# Changing side chains in a minibinder against LpqH

The target is the lipoprotein LpqH from Corynebacterium.

Target sequence: MTTSTFTRIIATGIALSCALSGCTKQEATGNQEEASQATASAIPHNATQQQESTGSAYLNGYQILPAGTHAVCSTFGETRTVIIGDMPSKNAASFIMDGRGVRALSIADAEDSVEFTEYTVPVQVTHENGILTVSGQAEGTRMLSGKSQLLPMTFVVSVACP

Starting binder sequence: MEDDEKIYEYYLKMYEKVLEILEEELKETDDPEEKEKIKQLYKIFEKQKNKRAPVSPKMLEYMLKEYLKQIKKN

In silico complex, binder last:
């Protein structure tokens, strides 16, 4: 069967999973094993938590998601994911972060989008009074009349997540 | 009616694809601990779908990939 090898996007889990043990083995901090030396800072019990919340977002200084926009906050292990959008709105913002910072972020309105992965954009993170705010500048894509151009764009995303 | 429903259908399709991939992962995984984590991940994405959380295709794929990597690391 195909699919035994690859698809970086997802297939690492599909294809073989076989190579993934290298990084994690050295630590032996699996929470399910309990006997693993789980670091107390992680949430070792139920690694999965998800709640509804509210947030807002600015792209290029314009508020593309107004305050009070519906948001979903998820935690899986050490990874936090935030998705903000009020369907049927065409605008949305989402990001993934962990102990290193913002791993990936996507924010878009009808014309403009910023999307990056792999910690390739420096992002300022604050978490005060229950409000998590991530902000920065990255190369974005502007689509007008079917043509695209790359230009620097700024973003500010805030969400009420624990 | 038109735009709202089309946007919803788009997100629904993306989430259904993710859930299908997780079902395949569950079939192909023998380790009970990994199976349990995949089931937990399935619940995360299923709940996101039911809440109609809007997310780009690229970001959704990235979320899935990174969560699966985390499962395999542990």
């Amino acid at each position: 069967m195909t699919t035994s090898t690859f698809t970086r996007i997802i297939a690492t889990g599909i294809a073989l999973s076989c190579a993934l043990s290298g990084c994690t083995k050295q630590e032996a901090t699996g929470n399910q094993e309990e006997a693993s030396q789980a670091t107390a800072s992680a949430i070792p019990h139920n690694a999965t938590q998800q709640q509804e919340s509210t947030g807002s977002a600015y792209l290029n200084g314009y508020q593309i998601l107004p305050a009070g926009t519906h948001a979903v906050c998820s935690t899986f292990g050490e990874t936090r994911t935030v998705i903000i959008g009020d369907m049927p709105s065409k605008n949305a913002a989402s990001f993934i972060m962990d102990g290193r910072g913002v791993r990936a972020l996507s924010i878009a309105d009808a014309e403009d989008s910023v999307e990056f992965t792999e910690y390739t954009v420096p992002v300022q993170v604050t978490h005060e009074n229950g409000i998590l705010t991530v902000s920065g500048q990255a190369e974005g894509t502007r689509m007008l009349s079917g043509k695209s151009q790359l230009l620097p764009m700024t973003f500010v995303v805030s969400v009420a997540c624990p | 009616m038109e735009d709202d429903e089309k946007i919803y259908e788009y997100y629904l399709k993306m989430y259904e694809k993710v859930l299908e991939i997780l079902e395949e992962e569950l079939k192909e995984t023998d380790d009970p601990e990994e199976k349990e984590k995949i089931k937990q991940l399935y619940k995360i994405f299923e709940k996101q779908k039911n809440k109609r959380a809007p997310v780009s295709p690229k970001m959704l794929e990235y979320m899935l990939k990174e969560y699966l990597k985390q499962i395999k690391k542990n």

Every structure and every effect on binding described here comes from computation rather than experiment.

## Design 1: K72Q

The binder's K72, in helix 3, only grazes the target's G13. After K72Q, the binder is predicted to bind about as before, and the starting sequence remains the best design so far.

The binder settles a little differently, and Q72 makes no lasting contact. The lysine probably contributes little that glutamine cannot replace.

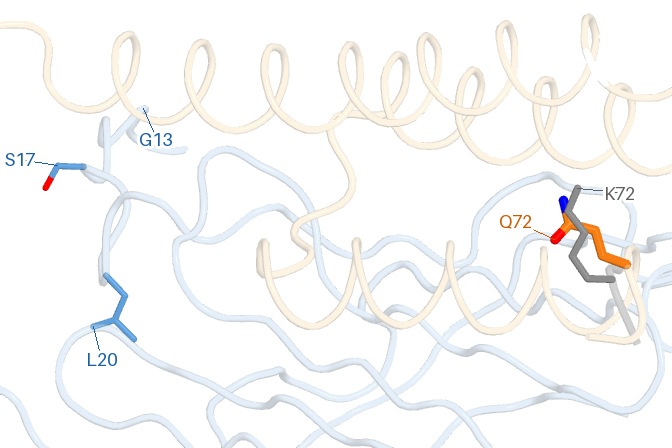
K72Q near the target's G13, S17 and L20, with the old side chain gray, the new one orange and target residues blue. These views use one predicted model apiece and draw its polar contacts as dashes; the text goes by what most predictions agree on, which may be fewer bonds.

## Design 2: L64F

The binder's L64, also in helix 3, has no stable contact with the target. One would expect the L64F variant to bind about as tightly as the best design so far, and the change is not kept.

F64 finds no partner either. A larger hydrophobic side chain presumably offers little where it buries no target surface.

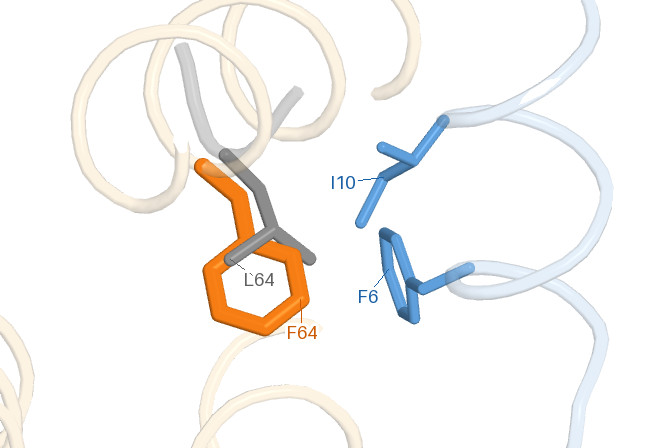
L64F with the target's F6 and I10.

## Design 3: I44Y

In helix 2, the binder's I44 rests against the target's T48 and F76, and its backbone hydrogen-bonds to the target's Q50. The predicted effect of I44Y on binding is neutral, so isoleucine stays.

Y44 lies against the target's T48, Q50 and S74 but gives up F76 and the backbone bond, while the binder's Q48 gains a hydrogen bond to Q50. Gains and losses seem to cancel.

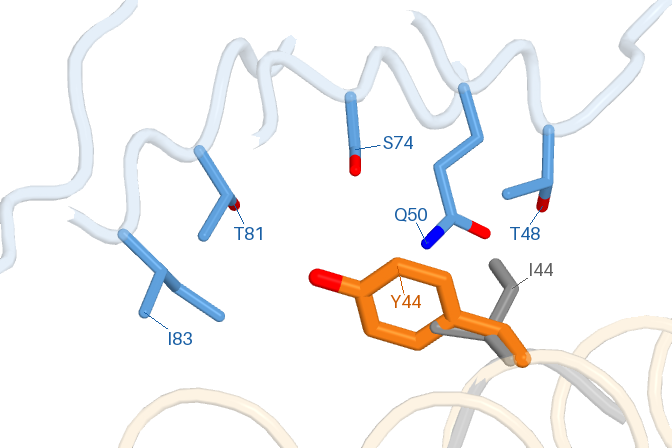
I44Y with the target's T48, Q50, S74, T81 and I83.

## Design 4: K72D

This change returns to the binder's K72, which brushes the target's G13. After K72D, the binder is predicted to bind tighter, and this becomes the best design so far.

D72 has no lasting target contact, but the binder repositions: its Y15, M59 and Y67 gain packing against the target's M87, F95 and T81, respectively. Since glutamine made no difference, the negative charge may matter more than the loss of lysine, though the effect appears indirect.

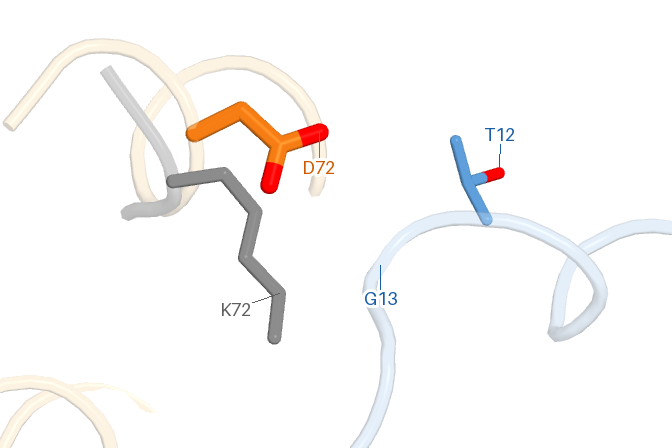
K72D near the target's T12 and G13.

## Design 5: S56H and I71A

The binder's S56, in the loop before helix 3, hydrogen-bonds to the target's E115, and its I71 leans on the target's F76. One would expect the double variant to bind more weakly than the best design so far, and both changes are dropped.

H56 only skims the target's S106 and E115, while A71 touches its F6 and F76. The lost hydrogen bond or the smaller hydrophobic side chain could each be responsible.

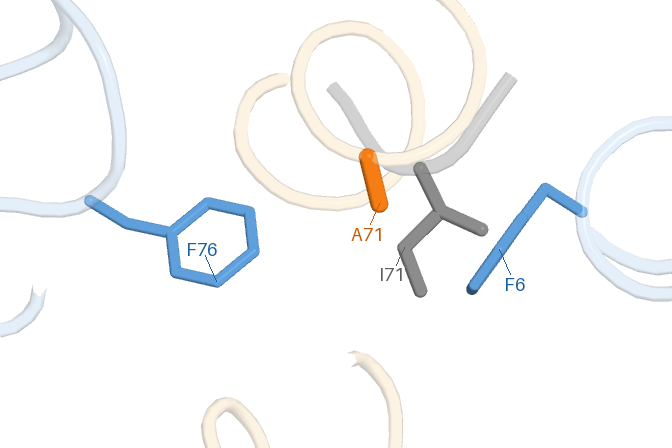
I71A with the target's F6 and F76.

## Design 6: E25Q and Q40H

The binder's E25, in helix 1, grazes the target's I14 and L16. Its Q40, in helix 2, lies against the target's T48 and hydrogen-bonds to it. The computed effect of E25Q with Q40H is a reduction in binding, so neither is kept.

Q25 meets the target's I9, but H40 leaves T48 and makes only glancing contact with N46 and F76. The shorter, stiffer histidine may be unable to reproduce glutamine's hydrogen bond, although E25Q cannot be excluded as a cause.

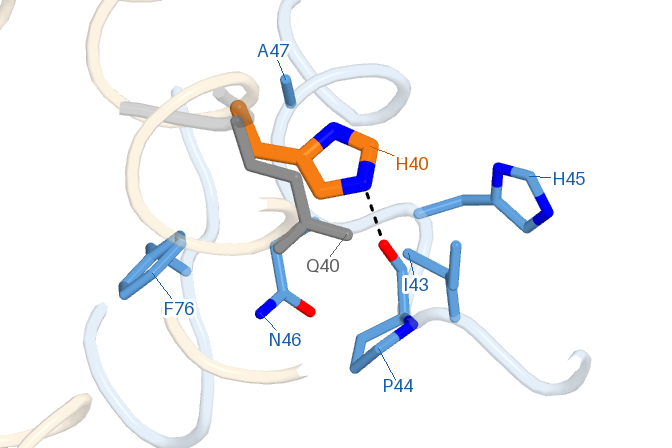
Q40H beside the target's I43 to A47 and F76.

## Design 7: I21V

In helix 1, the binder's I21 touches the target's I10. After I21V, the binder is predicted to bind more loosely, and isoleucine is retained.

V21 touches the target's I9 instead. Valine is one carbon smaller and may pack less fully, but this exchange of similar contacts does not clearly explain the loss.

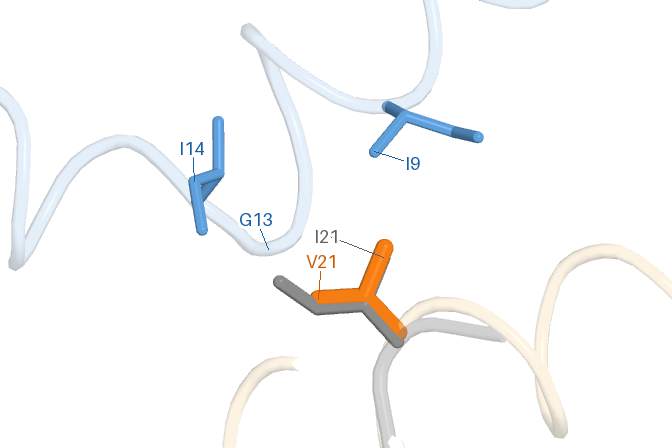
I21V with the target's I9, G13 and I14.

## Design 8: D31S and Y67R

The binder's D31 sits in a loop without any stable target contact. Its Y67, in helix 3, nestles against the target's F76, T79 and T81 and hydrogen-bonds to T81. One would expect this variant to bind more weakly than the best design so far, which stands.

S31 also lacks a partner. R67 hydrogen-bonds to the target's S74 and T81 and still touches F76, but loses the packing against both threonines. The binder's M59 also slips off the target's S94 and F95. Hydrogen bonds may not make up for a flat aromatic ring here, though Y67R is not tested alone.

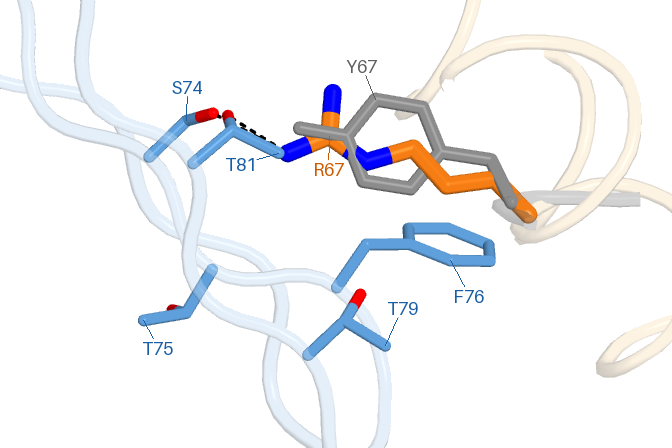
Y67R with the target's S74, T75, F76, T79 and T81.

## Design 9: L41G and E61Y

The binder's L41, in helix 2, helps cover the target's F76, while its E61, in helix 3, just reaches the target's F6 and I9. The predicted effect of L41G with E61Y is a reduction in binding, and both are discarded.

Y61 lies against the target's G13, but G41 makes no lasting contact. Glycine removes hydrophobic cover from F76 and tends to destabilize helices, making it the likelier, though unproven, cause.

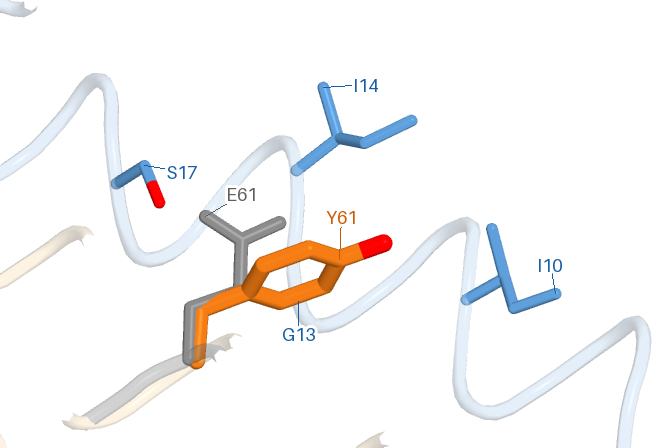
E61Y with the target's I10, G13, I14 and S17.

## Design 10: L64Y and K69P

Both positions are in the binder's helix 3, where L64 has no stable target contact and K69 lies near the like-charged R103 of the target. After L64Y and K69P, the binder is predicted to bind far more loosely, and neither change survives.

The complex can no longer be modelled reliably. Proline lacks the backbone hydrogen that a helix needs, so it may disrupt helix 3 and outweigh any relief of charge repulsion. The earlier tolerance of phenylalanine at position 64 also points toward proline, without proving it.

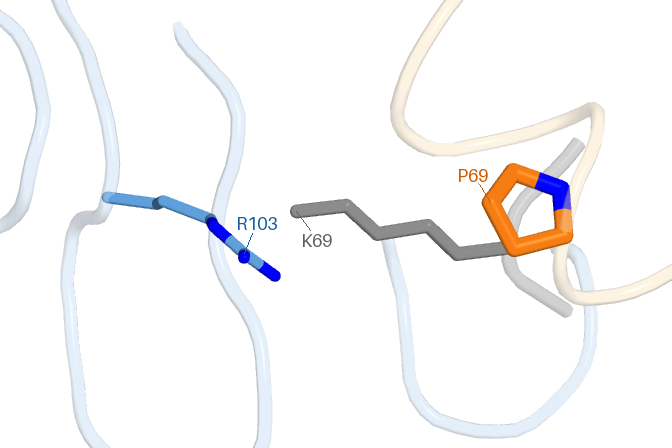
K69P with the target's R103.

## Design 11: Y11L

In helix 1, the binder's Y11 rests on the target's M87. One would expect the Y11L variant to bind more tightly than the best design so far, and it takes over that role, carrying K72D with it.

L11 makes no lasting target contact, and the binder's Y15 and R52 also lose contacts with M87. These losses do not explain the gain. Leucine favors helices and might improve the binder's own packing, but that is conjecture.

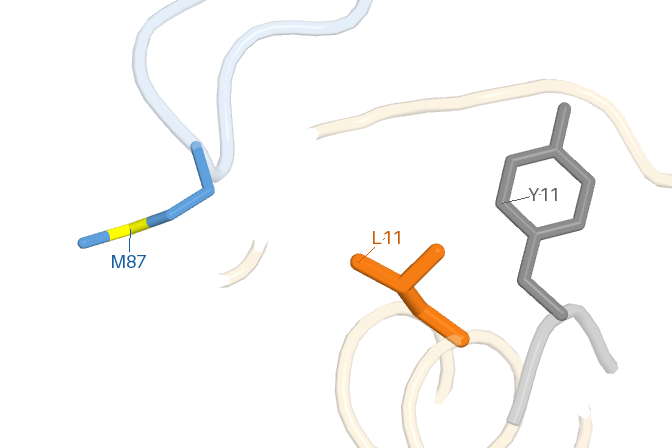
Y11L with the target's M87.

## Design 12: I21L and I44V

The binder's I21 now has no stable target contact. Its I44 touches the target's Q50 and F76 and makes a backbone hydrogen bond to Q50. The computed effect of I21L with I44V is a large reduction in binding, so both isoleucines stay.

L21 meets the target's F6, while V44 keeps Q50 but loses F76. Tyrosine at position 44 also lost F76 without a predicted penalty, perhaps because it reached other neighbors that valine cannot. Position 21 already proved sensitive, so either change may contribute.

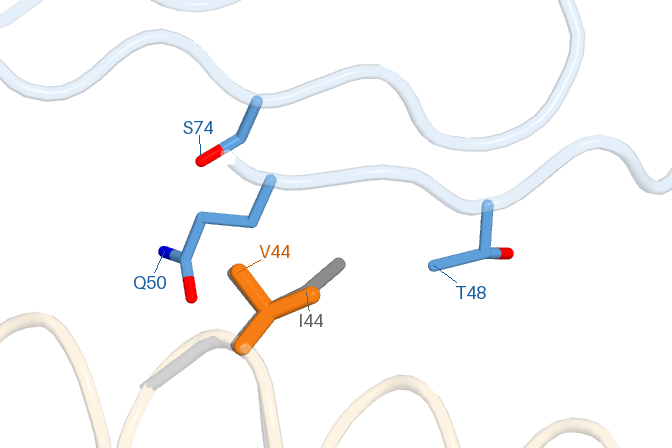
I44V with the target's T48, Q50 and S74.

## Design 13: A53S

The binder's A53, in the loop between helices 2 and 3, sits against the target's I83. After A53S, the binder is predicted to bind much more loosely, and alanine is retained.

S53 leaves I83 and hydrogen-bonds to the backbone of the target's L20, while the binder's K51 loses packing against the target's E52 and H70. A hydroxyl is probably costly to bury against isoleucine, which may favor a different placement of the loop.

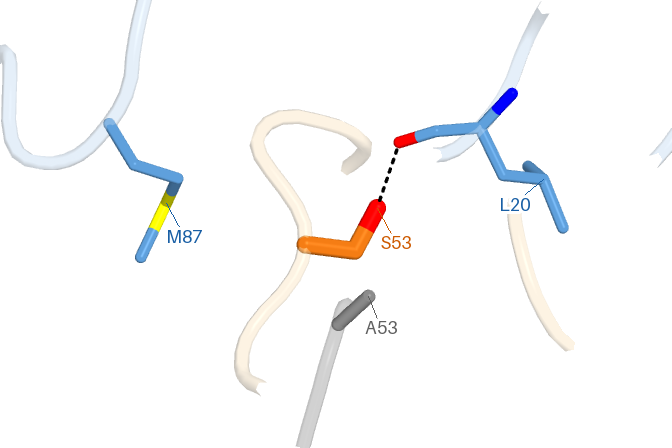
A53S with the target's L20 and M87.

## Design 14: M63Q and E66M

In helix 3, the binder's M63 contacts the target's T81, I83 and I96, and its E66 forms a salt bridge with the target's R103. One would expect the double variant to bind more tightly than the best design so far, and both changes are carried forward.

Q63 touches only the target's T81, and M66 trades the salt bridge for packing against T79. The binder's Y67 gains hydrogen bonds to the side chain and backbone of the target's S74, and its K58 reaches the target's T117. Helix 3 may sit more favorably overall, but neither change can be credited separately.

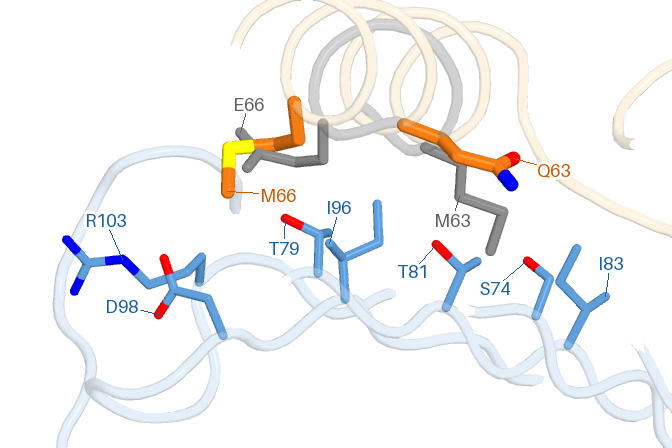
M63Q and E66M with the target's S74, T79, T81, I83, I96 and R103.

## Design 15: K51E and N74F

The binder's K51, in helix 2, forms a salt bridge with the target's E52, while its terminal N74 has no stable partner. The predicted effect of K51E with N74F is a large reduction in binding, and both are dropped.

F74 finds the target's A42, but E51 loses contact altogether, and the binder's Q48 leaves the target's I83. Turning an attractive charge pair into a repulsive one is the most plausible cause, although the changes are not separated.

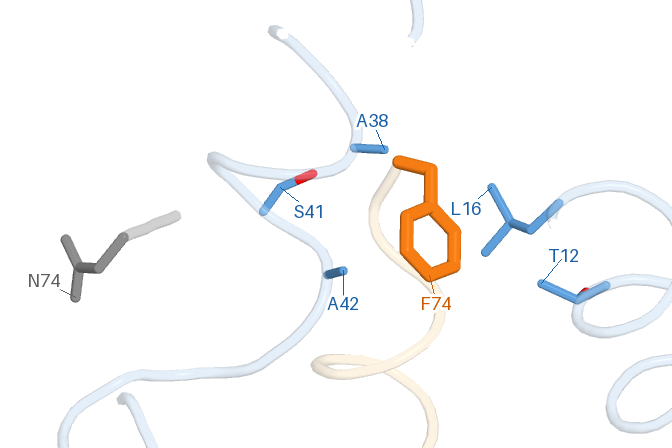
N74F with the target's T12, L16, A38, S41 and A42.

## Design 16: P54N

In the loop between helices 2 and 3, the binder's P54 fits against the target's I83, G85, M87 and A92. After P54N, the binder is predicted to bind far more loosely, so proline stays.

No reliable arrangement of the complex emerges. Proline offers a nonpolar ring and restrains the backbone, and the polar, more flexible asparagine probably sacrifices both the fit and the loop's shape.

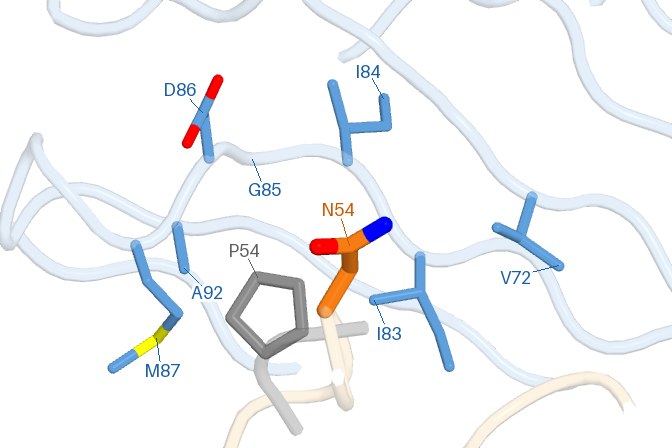
P54N laid onto the earlier design's pose, with the target's V72, I83, G85, M87 and A92.

## Design 17: V55I and Q70E

The binder's loop residue V55 touches the target's I83. Its Q70, in helix 3, lies along the target's F76, G77 and E78 and hydrogen-bonds to the E78 backbone. One would expect this variant to bind more tightly than the best design so far, which it replaces.

I55 stays on I83, and the binder's A53 gains the target's V72. E70 keeps glutamine's contacts and adds packing against the target's T79, with hydrogen bonds to its backbone and side chain. A carboxylate is well suited to accepting such bonds, but the larger I55 may share the credit.

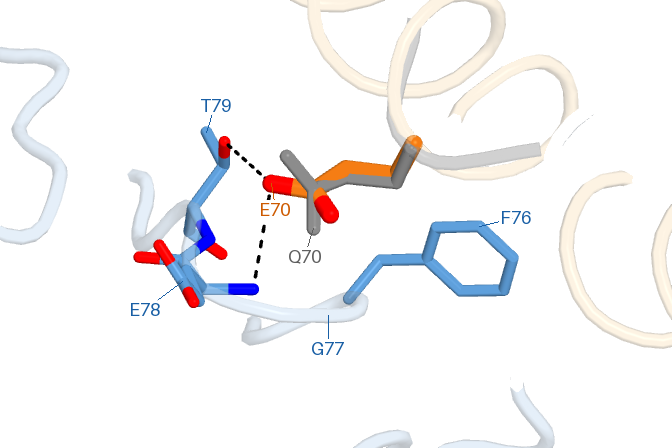
Q70E with the target's F76, G77, E78 and T79.

## Design 18: Y8N and E70A

The binder's Y8, in helix 1, covers the target's M87 and P88, and its E70 hydrogen-bonds to the target's E78 and T79. The computed effect of Y8N with E70A is a reduction in binding, so neither is kept.

N8 retains only M87, and A70 only the target's F76. Alanine cannot make glutamate's hydrogen bonds and asparagine offers less surface than tyrosine, so both losses may count.

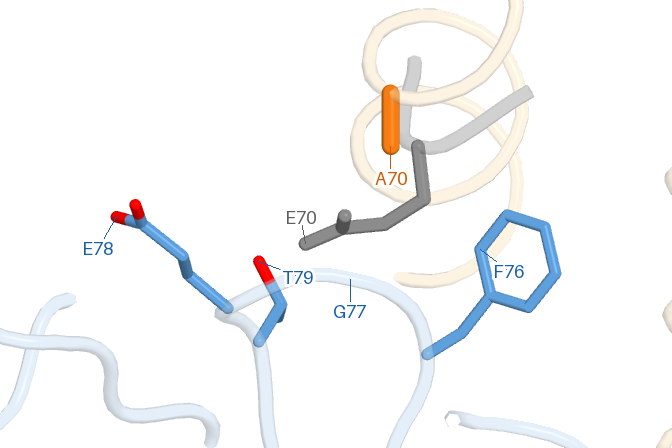
E70A with the target's F76, G77, E78 and T79.

## The final design

Design 17 is the best overall, combining Y11L, V55I, M63Q, E66M, Q70E and K72D. Its interface is modelled with confidence, and it is predicted to bind far better than the starting binder.

Final binder sequence: MEDDEKIYEYLLKMYEKVLEILEEELKETDDPEEKEKIKQLYKIFEKQKNKRAPISPKMLEYQLKMYLKEIDKN

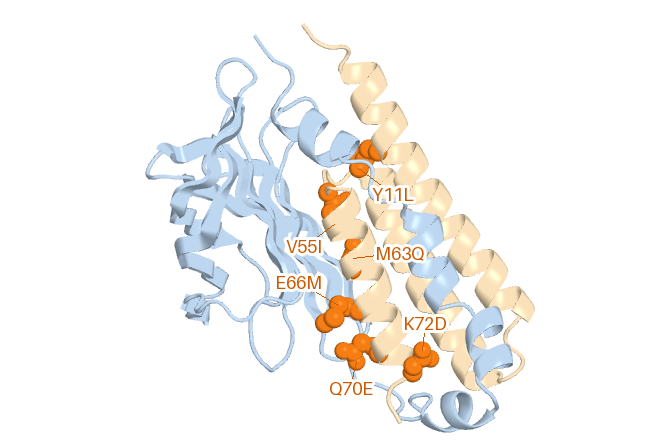
The final complex, with the target pale blue, the binder pale orange and the side chains that differ from the start as orange spheres.

## What this target wants from a binder

The predictions favor a compact, nonpolar loop over the target's I83, with alanine at binder position 53, proline at 54 and isoleucine at 55. The binder's M59 and Y62 cover the target's I96 and A104, although neither is varied here. Around the target's F76, the models favor substantial hydrophobic side chains at binder positions 41, 44 and 71, and a tyrosine at 67 that both packs and hydrogen-bonds.

The favored polar contacts join the binder's Q40, K51, S56 and E70 to the target's T48, E52, E115 and E78–T79 backbone, respectively, though the evidence comes from paired changes. The predictions also prefer the binder's Q63 and M66 together, and its L11 and D72 despite their lack of direct contact.

They argue most directly against polar residues at binder positions 53 and 54 and against valine at 21. Less certainly, they disfavor proline within helix 3, a negative charge facing the target's E52, and smaller side chains around the target's F76.